Substitutions in a nanobody against a DUF493 domain protein

The target, a DUF493 domain-containing protein from Bacteroidota: MEPSQFRDLLNENNAWPSVYMFKFICPSDASTIAEVKGLFQGEISDLVMRDSSNGNYVSITIKTRVHDAGEVITYYEKASHIKGLMAL

The starting nanobody: QVQLQESGGGLVQAGGSLRLSCAASGTFVIIDTMGWYRQAPGKERELVASITRFGVIKYADSVKGRFTISRDNAKNTVYLQMNSLKPEDTAVYYCAVNALLDEDTLEQRDYWGQGTQVTVSS

Computed backbone of the complex, before any changes:
């Protein structure tokens, strides 16, 4: 998917501002989890974490208020720099 | 397990173009980041370009403006359009992907292609 295609999909499927749900998977280690939470700078409306069946990974679901598609894309860009993090 | 099939390398004159492609197949939940690395003789392997499922793209400074990465999520295929090629671009180019393998364990793994030679003659 190209960046312009993703922006268009976001705008087609959301009315802004809205609460947007991010899903991540990362290794189950405190520093990586802290980096993920730090991306959102206290603007977290809801946070759910669940361990993988063998405990080696954690899924992290974060809901936050976003003002436009650009803000969503910026979160994904910042997340891309966190080692071991997969955005779903 | 994930298999990567690379194609598109070869010999080209300086100023020319090549298009690399790499298709991921096999058993996986998703293919996340896809990209291209290269290694010239006597040098370390370096990132050329990468692209995420959400279209976040990175390029090495040396290729910006000349190379374009893209992907087809439905086909799990990544492409590298290489324009204005220089002798300095000569290297073995490797496709690499990060895959989510299992929904319960959330296991992730990196996979690498066999590499394809790109040779740019003056």
């Amino acid at each position: 998917m190209e960046p312009s295609q993703f922006r268009d999909l976001l705008n087609e499927n959301n009315a802004w501002p809205s609460v947007y749900m991010f899903k991540f998977i990362c290794p189950s280690d405190a520093s990586t989890i802290a980096e993920v939470k730090g991306l959102f700078q206290g603007e977290i409306s809801d946070l759910v974490m669940r361990d993988s069946s063998n405990g080696n990974y954690v899924s992290i679901t974060i809901k936050t208020r976003v003002h436009d598609a650009g803000e969503v894309i910026t979160y994904y860009e910042k997340a891309s720099h966190i080692k071991g993090l997969m955005a779903l | 397990q994930v298999q990567l099939q690379e194609s598109g390398g070869g010999l080209v004159q300086a100023g020319g173009s090549l298009r690399l492609s790499c298709a991921a197949s096999g058993t996986f939940v998703i293919i996340d980041t896809m990209g291209w690395y290269r290694q010239a003789p006597g040098k370390e392997r370096e990132l050329v370009a990468s692209i995420t499922r959400f279209g976040v793209i990175k390029y090495a400074d040396s290729v910006k403006g000349r190379f374009t990465i893209s992907r087809d999520n439905a086909k799990n295929t990544v492409y590298l359009q290489m324009n204005s090629l220089k002798p300095e671009d000569t290297a073995v180019y490797y496709c690499a992907v990060n895959a989510l393998l299992d929904e319960d364990t959330l296991e992730q793994r990196d996979y690498w292609g066999q590499g394809t030679q790109v040779t740019v003659s003056s």

Both chains are numbered sequentially, without an antibody numbering scheme. The site spans the target's N-terminus, helical residues including Phe6 and Tyr76, strand residues Ile25 and Tyr57, the loop at Ser52 to Asn54, and the tail from Met86 to Leu88. The nanobody's CDR2 faces the helices, CDR3 covers the strands and loop, and CDR1 rests on the tail. All structures here are models, and their effects on binding are computed rather than measured.

The first step, Asn98→His in CDR3, is predicted to be favorable for binding. Both side chains only graze the target's Met86, and the binder's Arg53 loses a hydrogen bond to the backbone of target Ala87, so the contacts leave the gain unexplained. This design becomes the parent.

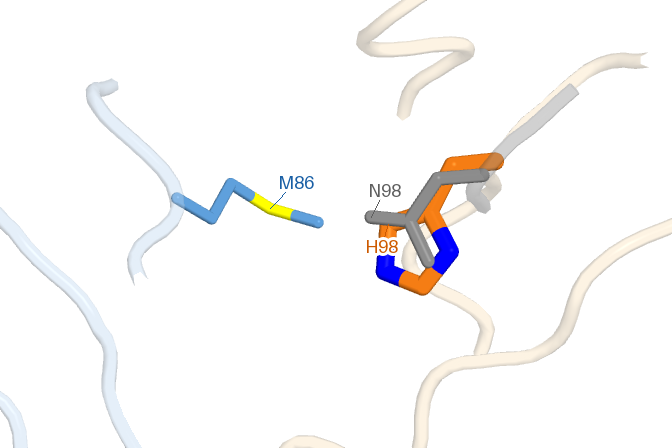
Asn98→His beside target Met86, with the old side chain gray, the new one orange and target residues blue. In every panel, a dashed line is a polar contact in that particular model; some don't hold up in repeat predictions, and the text doesn't count them.

Leu100→Ile in CDR3 greatly reduces predicted binding. Leucine lies against the target's Ile25 and Met86, whereas isoleucine keeps only Met86, and the binder's Ile30 also comes off that methionine. Branching nearer the backbone probably costs reach. Leucine stays.

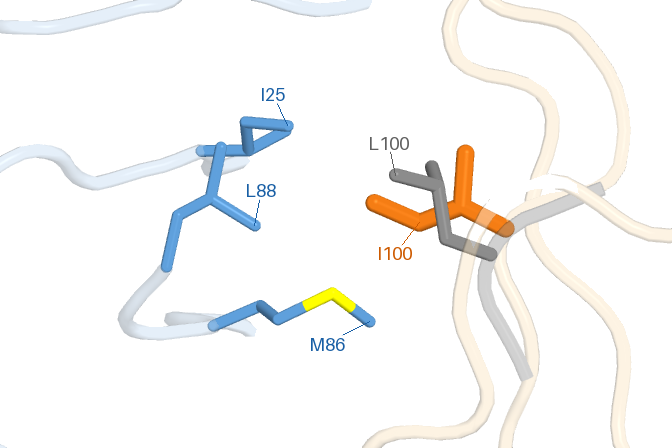
Leu100→Ile with target Ile25, Met86 and Leu88.

Relative to the parent, Gly55→Lys with Thr105→Leu seems to strongly disfavor the modelled complex. The binder's Gly55 sat close to target Met1 and Pro3, while its Thr105 had a backbone hydrogen bond to target Ser52 and leaned on Asn54. The variant cannot be placed reliably, and either substitution could be responsible. Neither is kept.

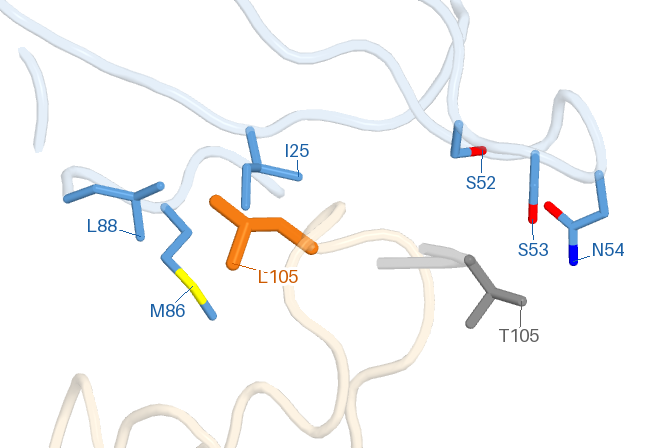
Thr105→Leu laid onto the parent's pose, near target Ser52, Ser53 and Asn54.

Asp32→Trp with Glu107→Val is predicted to be highly unfavorable, and is dropped. The tryptophan in CDR1 adds target Ala87 to the aspartate's contact with Met86, and position 107 only brushes target Tyr57 either way. Meanwhile the binder's Ile30 leaves Met86 and its Thr105 lets go of the target loop, which may outweigh the added packing.

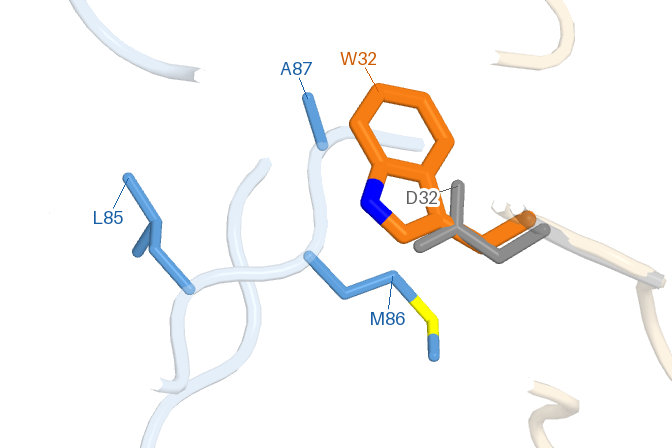
Asp32→Trp with target Leu85, Met86 and Ala87.

Phe54→Glu in CDR2 sharply reduces expected binding. The ring had nestled among the target's Phe6, Tyr76, Ala87 and Leu88, and with glutamate no dependable pose emerges. A carboxylate is presumably costly to bury in so hydrophobic a pocket, so phenylalanine remains.

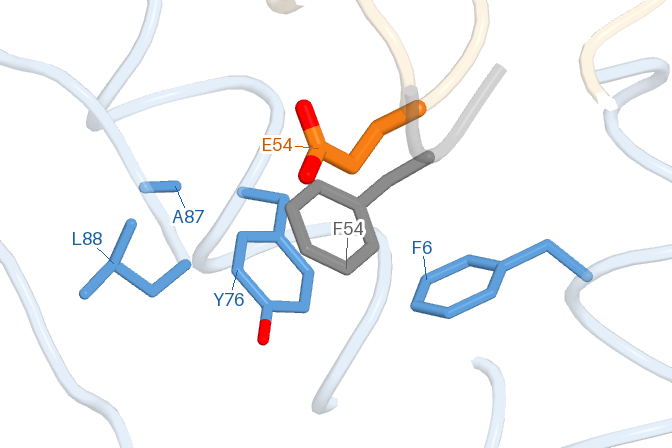
Phe54→Glu with target Phe6, Tyr76, Ala87 and Leu88.

Thr105→Ser with Leu106→Phe seems to favor complex formation in the model. Phenylalanine retains leucine's contacts with target Ile25, Ser52 and Tyr57 and extends to Ser59, plausibly because a broad ring covers the strands well. Serine trades threonine's contacts with target Ser52 and Asn54 for a backbone hydrogen bond to Ser53, and the binder's Ile30 slips off Met86. This step alone cannot divide the credit, and both substitutions enter the parent.

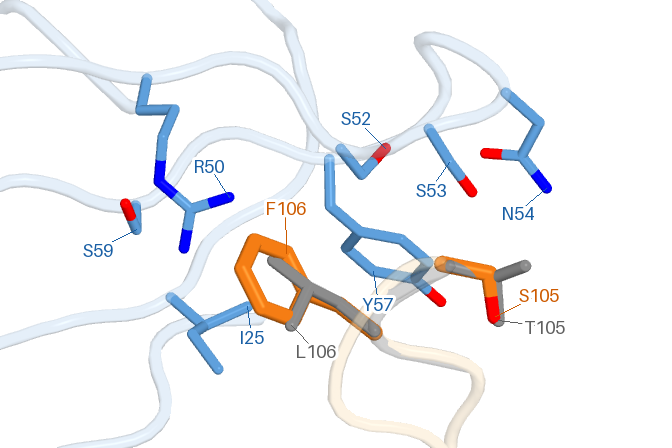
Leu106→Phe and Thr105→Ser with target Ile25, Ser52, Ser53, Asn54, Tyr57 and Ser59.

Gln108→Pro in CDR3 is predicted to be very unfavorable. Proline still meets the target's Tyr57 and Met86, and the binder's Ile30, His98 and Phe106 even gain contacts, but its Ser105 loses the bond to target Ser53. Proline restricts the backbone and lacks an amide hydrogen, so it may strain the loop. Glutamine is retained.

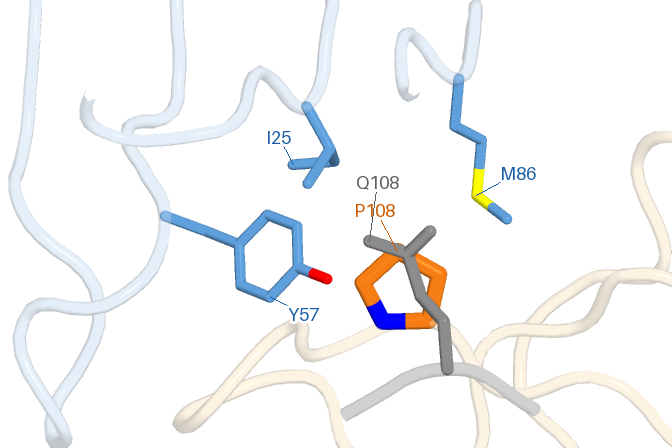
Gln108→Pro with target Ile25, Tyr57 and Met86.

Arg53→Gly with Ala99→Met reduces predicted binding and is set aside. Glycine gives up the arginine's glancing contacts with target Ala87 and Leu88, while methionine gains only a faint one with Met86. The binder's Ser105 again loses its hydrogen bond. These small changes do not single out either substitution.

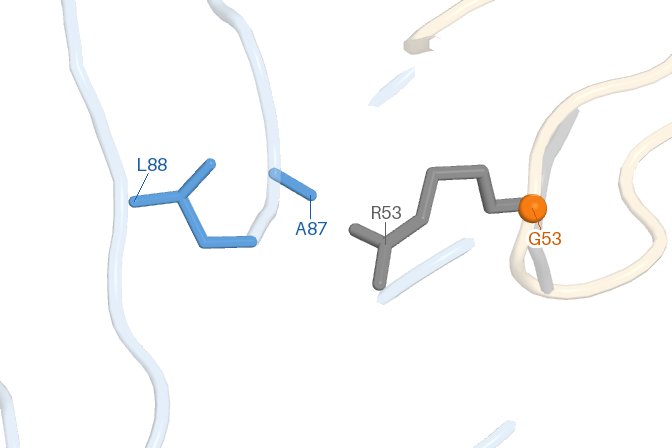
Arg53→Gly with target Ala87 and Leu88.

Leu100→Ile, now in the parent carrying Phe106, again seems to strongly disfavor the modelled complex. It holds target Met86 and loses Ile25 as before, this time with no other loss, which points to side-chain shape at position 100 itself. The parent is unchanged.

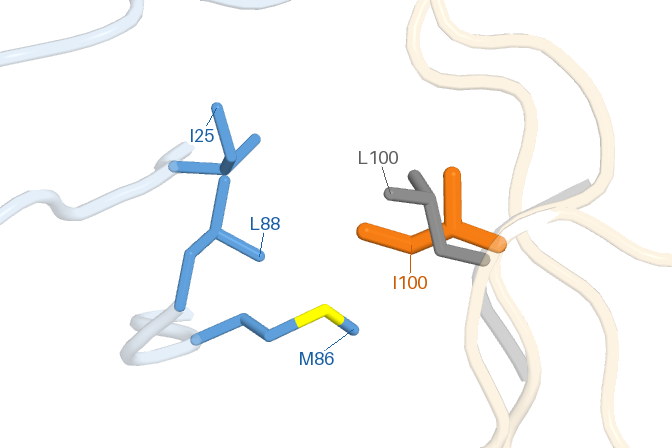
Leu100→Ile in the newer parent, with target Ile25, Met86 and Leu88.

Ile30→Phe in CDR1 is computed to be unfavorable. Isoleucine was just skimming the target's Leu88, and the ring presses against both Leu88 and Met86. The extra contact does not account for the decline, and isoleucine stays.

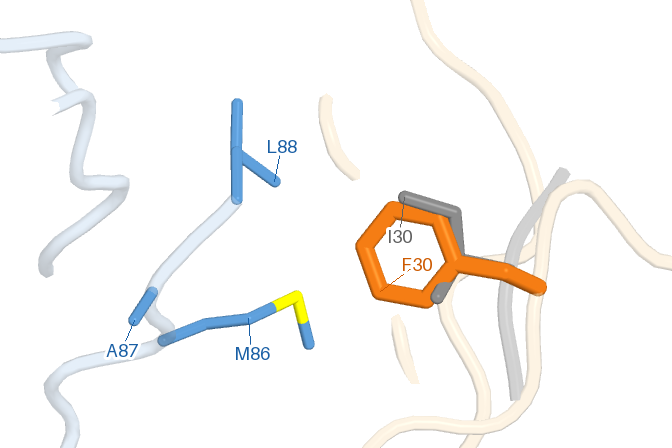
Ile30→Phe with target Met86, Ala87 and Leu88.

Phe106→Gly with Gln108→Arg cuts predicted binding severely and is discarded. Glycine abandons nearly all the ring's contacts, and arginine finds no stable partner where glutamine met target Tyr57 and Met86. The pose shifts, bringing the binder's Ile30 and Arg53 onto target Leu88 while its Val56 and Ile57 leave Tyr76 and Pro3. Together, the two original side chains probably help seat the whole nanobody.

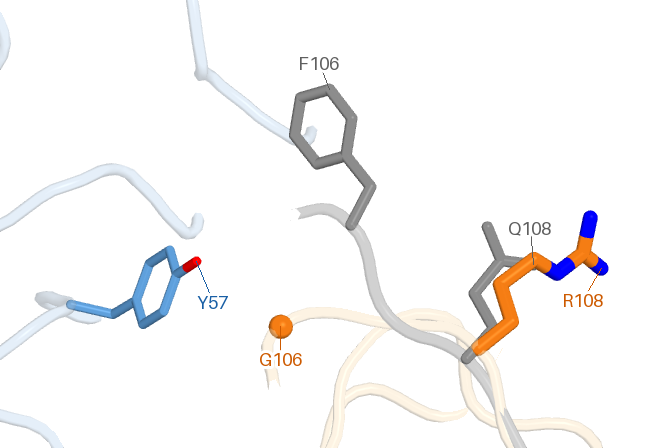
Phe106→Gly and Gln108→Arg near target Tyr57, with the parent laid onto the new pose.

Gly55→Ala in CDR2 seems to favor the modelled complex. Where glycine hardly reached the target's Met1 and Pro3, alanine sits against Glu2 and Pro3. Its methyl group likely fills a small gap beside the N-terminus, and it joins the parent.

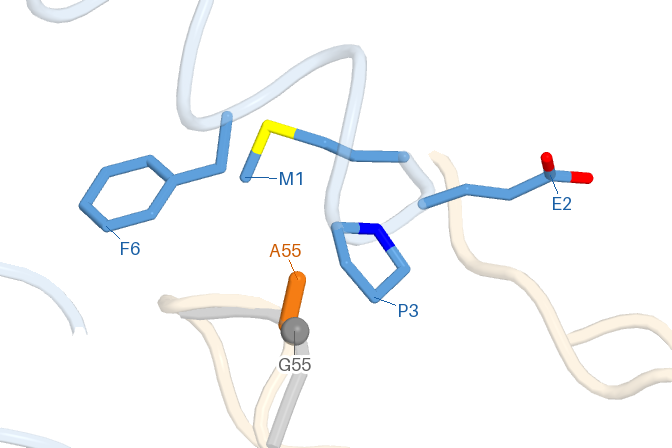
Gly55→Ala with target Met1, Glu2, Pro3 and Phe6.

Leu100→Phe is predicted to be about neutral. The ring keeps target Met86 and exchanges Ile25 for Leu88, while the binder's Phe106 gains target Val58 and its Ser105 loses the hydrogen bond. Losing Ile25 thus appears tolerable when other packing replaces it, which isoleucine did not provide. Leucine is kept.

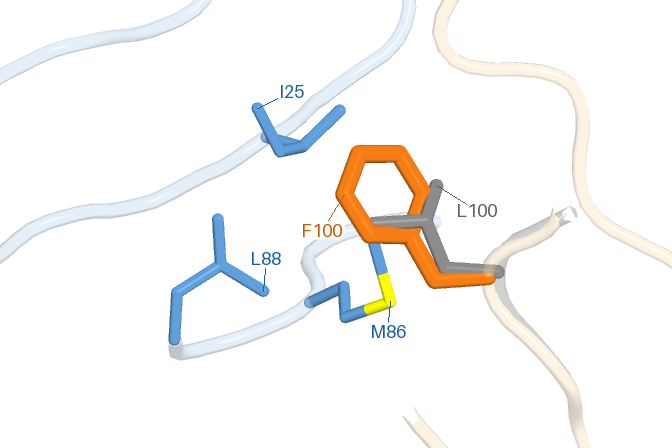
Leu100→Phe with target Ile25, Met86 and Leu88.

Leu100→Val with Phe106→Val greatly reduces expected binding. Val100 loses the target's Ile25, and Val106 keeps Ile25 and Tyr57 but gives up Ser52 and Ser59. The two short, branched side chains probably leave this surface underfilled, though their separate costs are unknown. Neither carries forward.

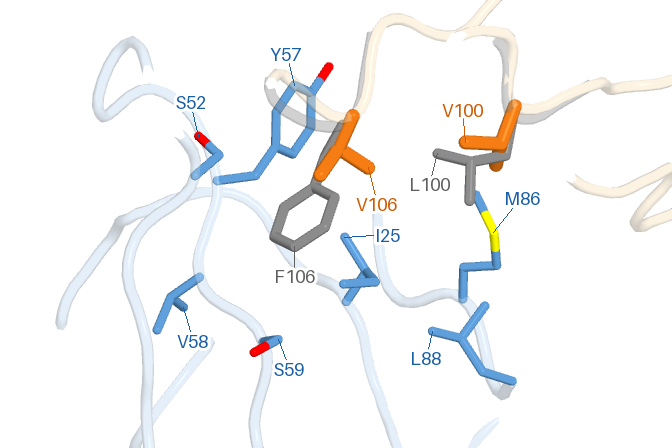
Leu100→Val and Phe106→Val with target Ile25, Ser52, Tyr57, Ser59 and Met86.

Gln108→Pro, repeated in the parent carrying Ala55, still seems to strongly disfavor the modelled complex. Proline now keeps only target Tyr57, and the binder's Ser105 loses its bond, despite new packing by Ile30 and Phe106. That bond also vanished in the neutral Phe100 variant, so loop strain is the likelier cause. Glutamine remains.

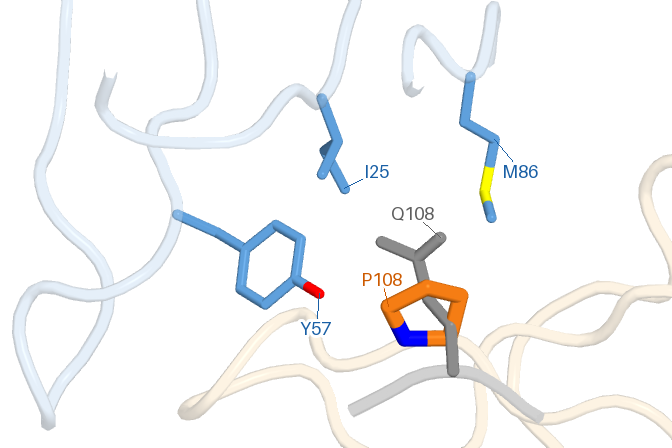
Gln108→Pro in the newer parent, with target Ile25, Tyr57 and Met86.

Val56→Gly with Ile57→Tyr in CDR2 is predicted to be unfavorable and is not adopted. Glycine forfeits valine's contacts with target Tyr76 and Glu77, while tyrosine meets Pro3 as isoleucine did. The binder's Ala55 loses target Glu2, although its Ile30 regains Met86. The missing helix contact is a plausible cause, but the substitutions are not separated.

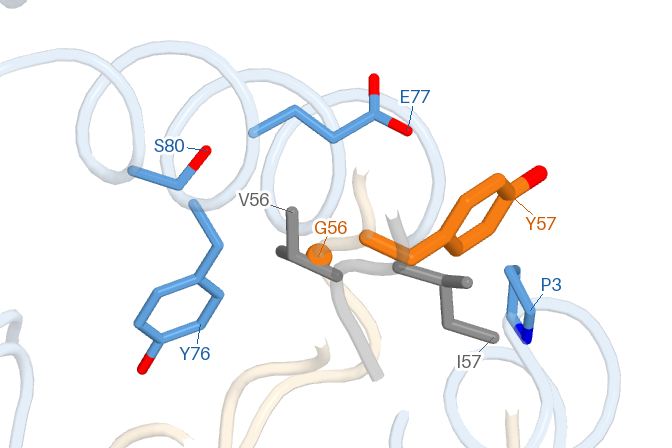
Val56→Gly and Ile57→Tyr with target Pro3, Tyr76 and Glu77.

Ser105→Thr does essentially nothing to predicted binding, so serine stays. Threonine swaps the backbone hydrogen bond to target Ser53 for packing on Asn54. This reversal suggests that Phe106 supplied most of the earlier paired gain.

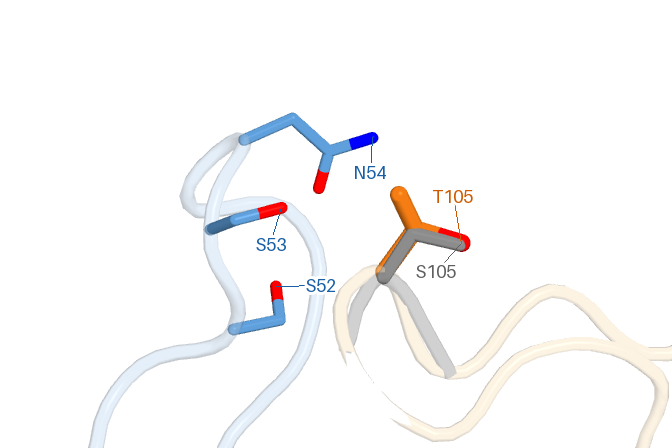
Ser105→Thr with target Ser52, Ser53 and Asn54.

The best design carries Gly55→Ala, Asn98→His, Thr105→Ser and Leu106→Phe, and is predicted to bind far better than the start, with a confidently modelled interface.

Its sequence: QVQLQESGGGLVQAGGSLRLSCAASGTFVIIDTMGWYRQAPGKERELVASITRFAVIKYADSVKGRFTISRDNAKNTVYLQMNSLKPEDTAVYYCAVHALLDEDSFEQRDYWGQGTQVTVSS

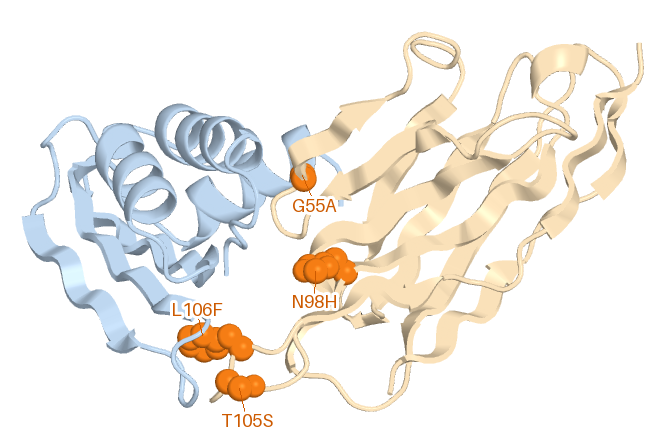
The whole final complex, with the target pale blue, the binder pale orange and side chains that differ from the start as orange spheres.

The predictions favor a binder that fills two largely hydrophobic patches. In CDR2, Phe54 occupies the pocket lined by the target's Phe6, Tyr76, Ala87 and Leu88, supported by a small alanine at 55 and valine at 56. In CDR3, they favor leucine or phenylalanine at 100 against target Met86, an aromatic ring at 106 over target Ile25 and Tyr57, and glutamine at 108. Serine and threonine serve equally at 105, and histidine is preferred to asparagine at 98 for unclear reasons. At the edges, the binder's Arg71 and Asp104 make backbone hydrogen bonds with target Met1 and Ser53, though neither was varied.

The predictions argue against glutamate at 54, isoleucine at 100, proline at 108 and phenylalanine at 30. Shrinking 56 or 106 also looks risky, though each was tried only alongside another substitution. Added contact alone is a poor guide to what this target prefers.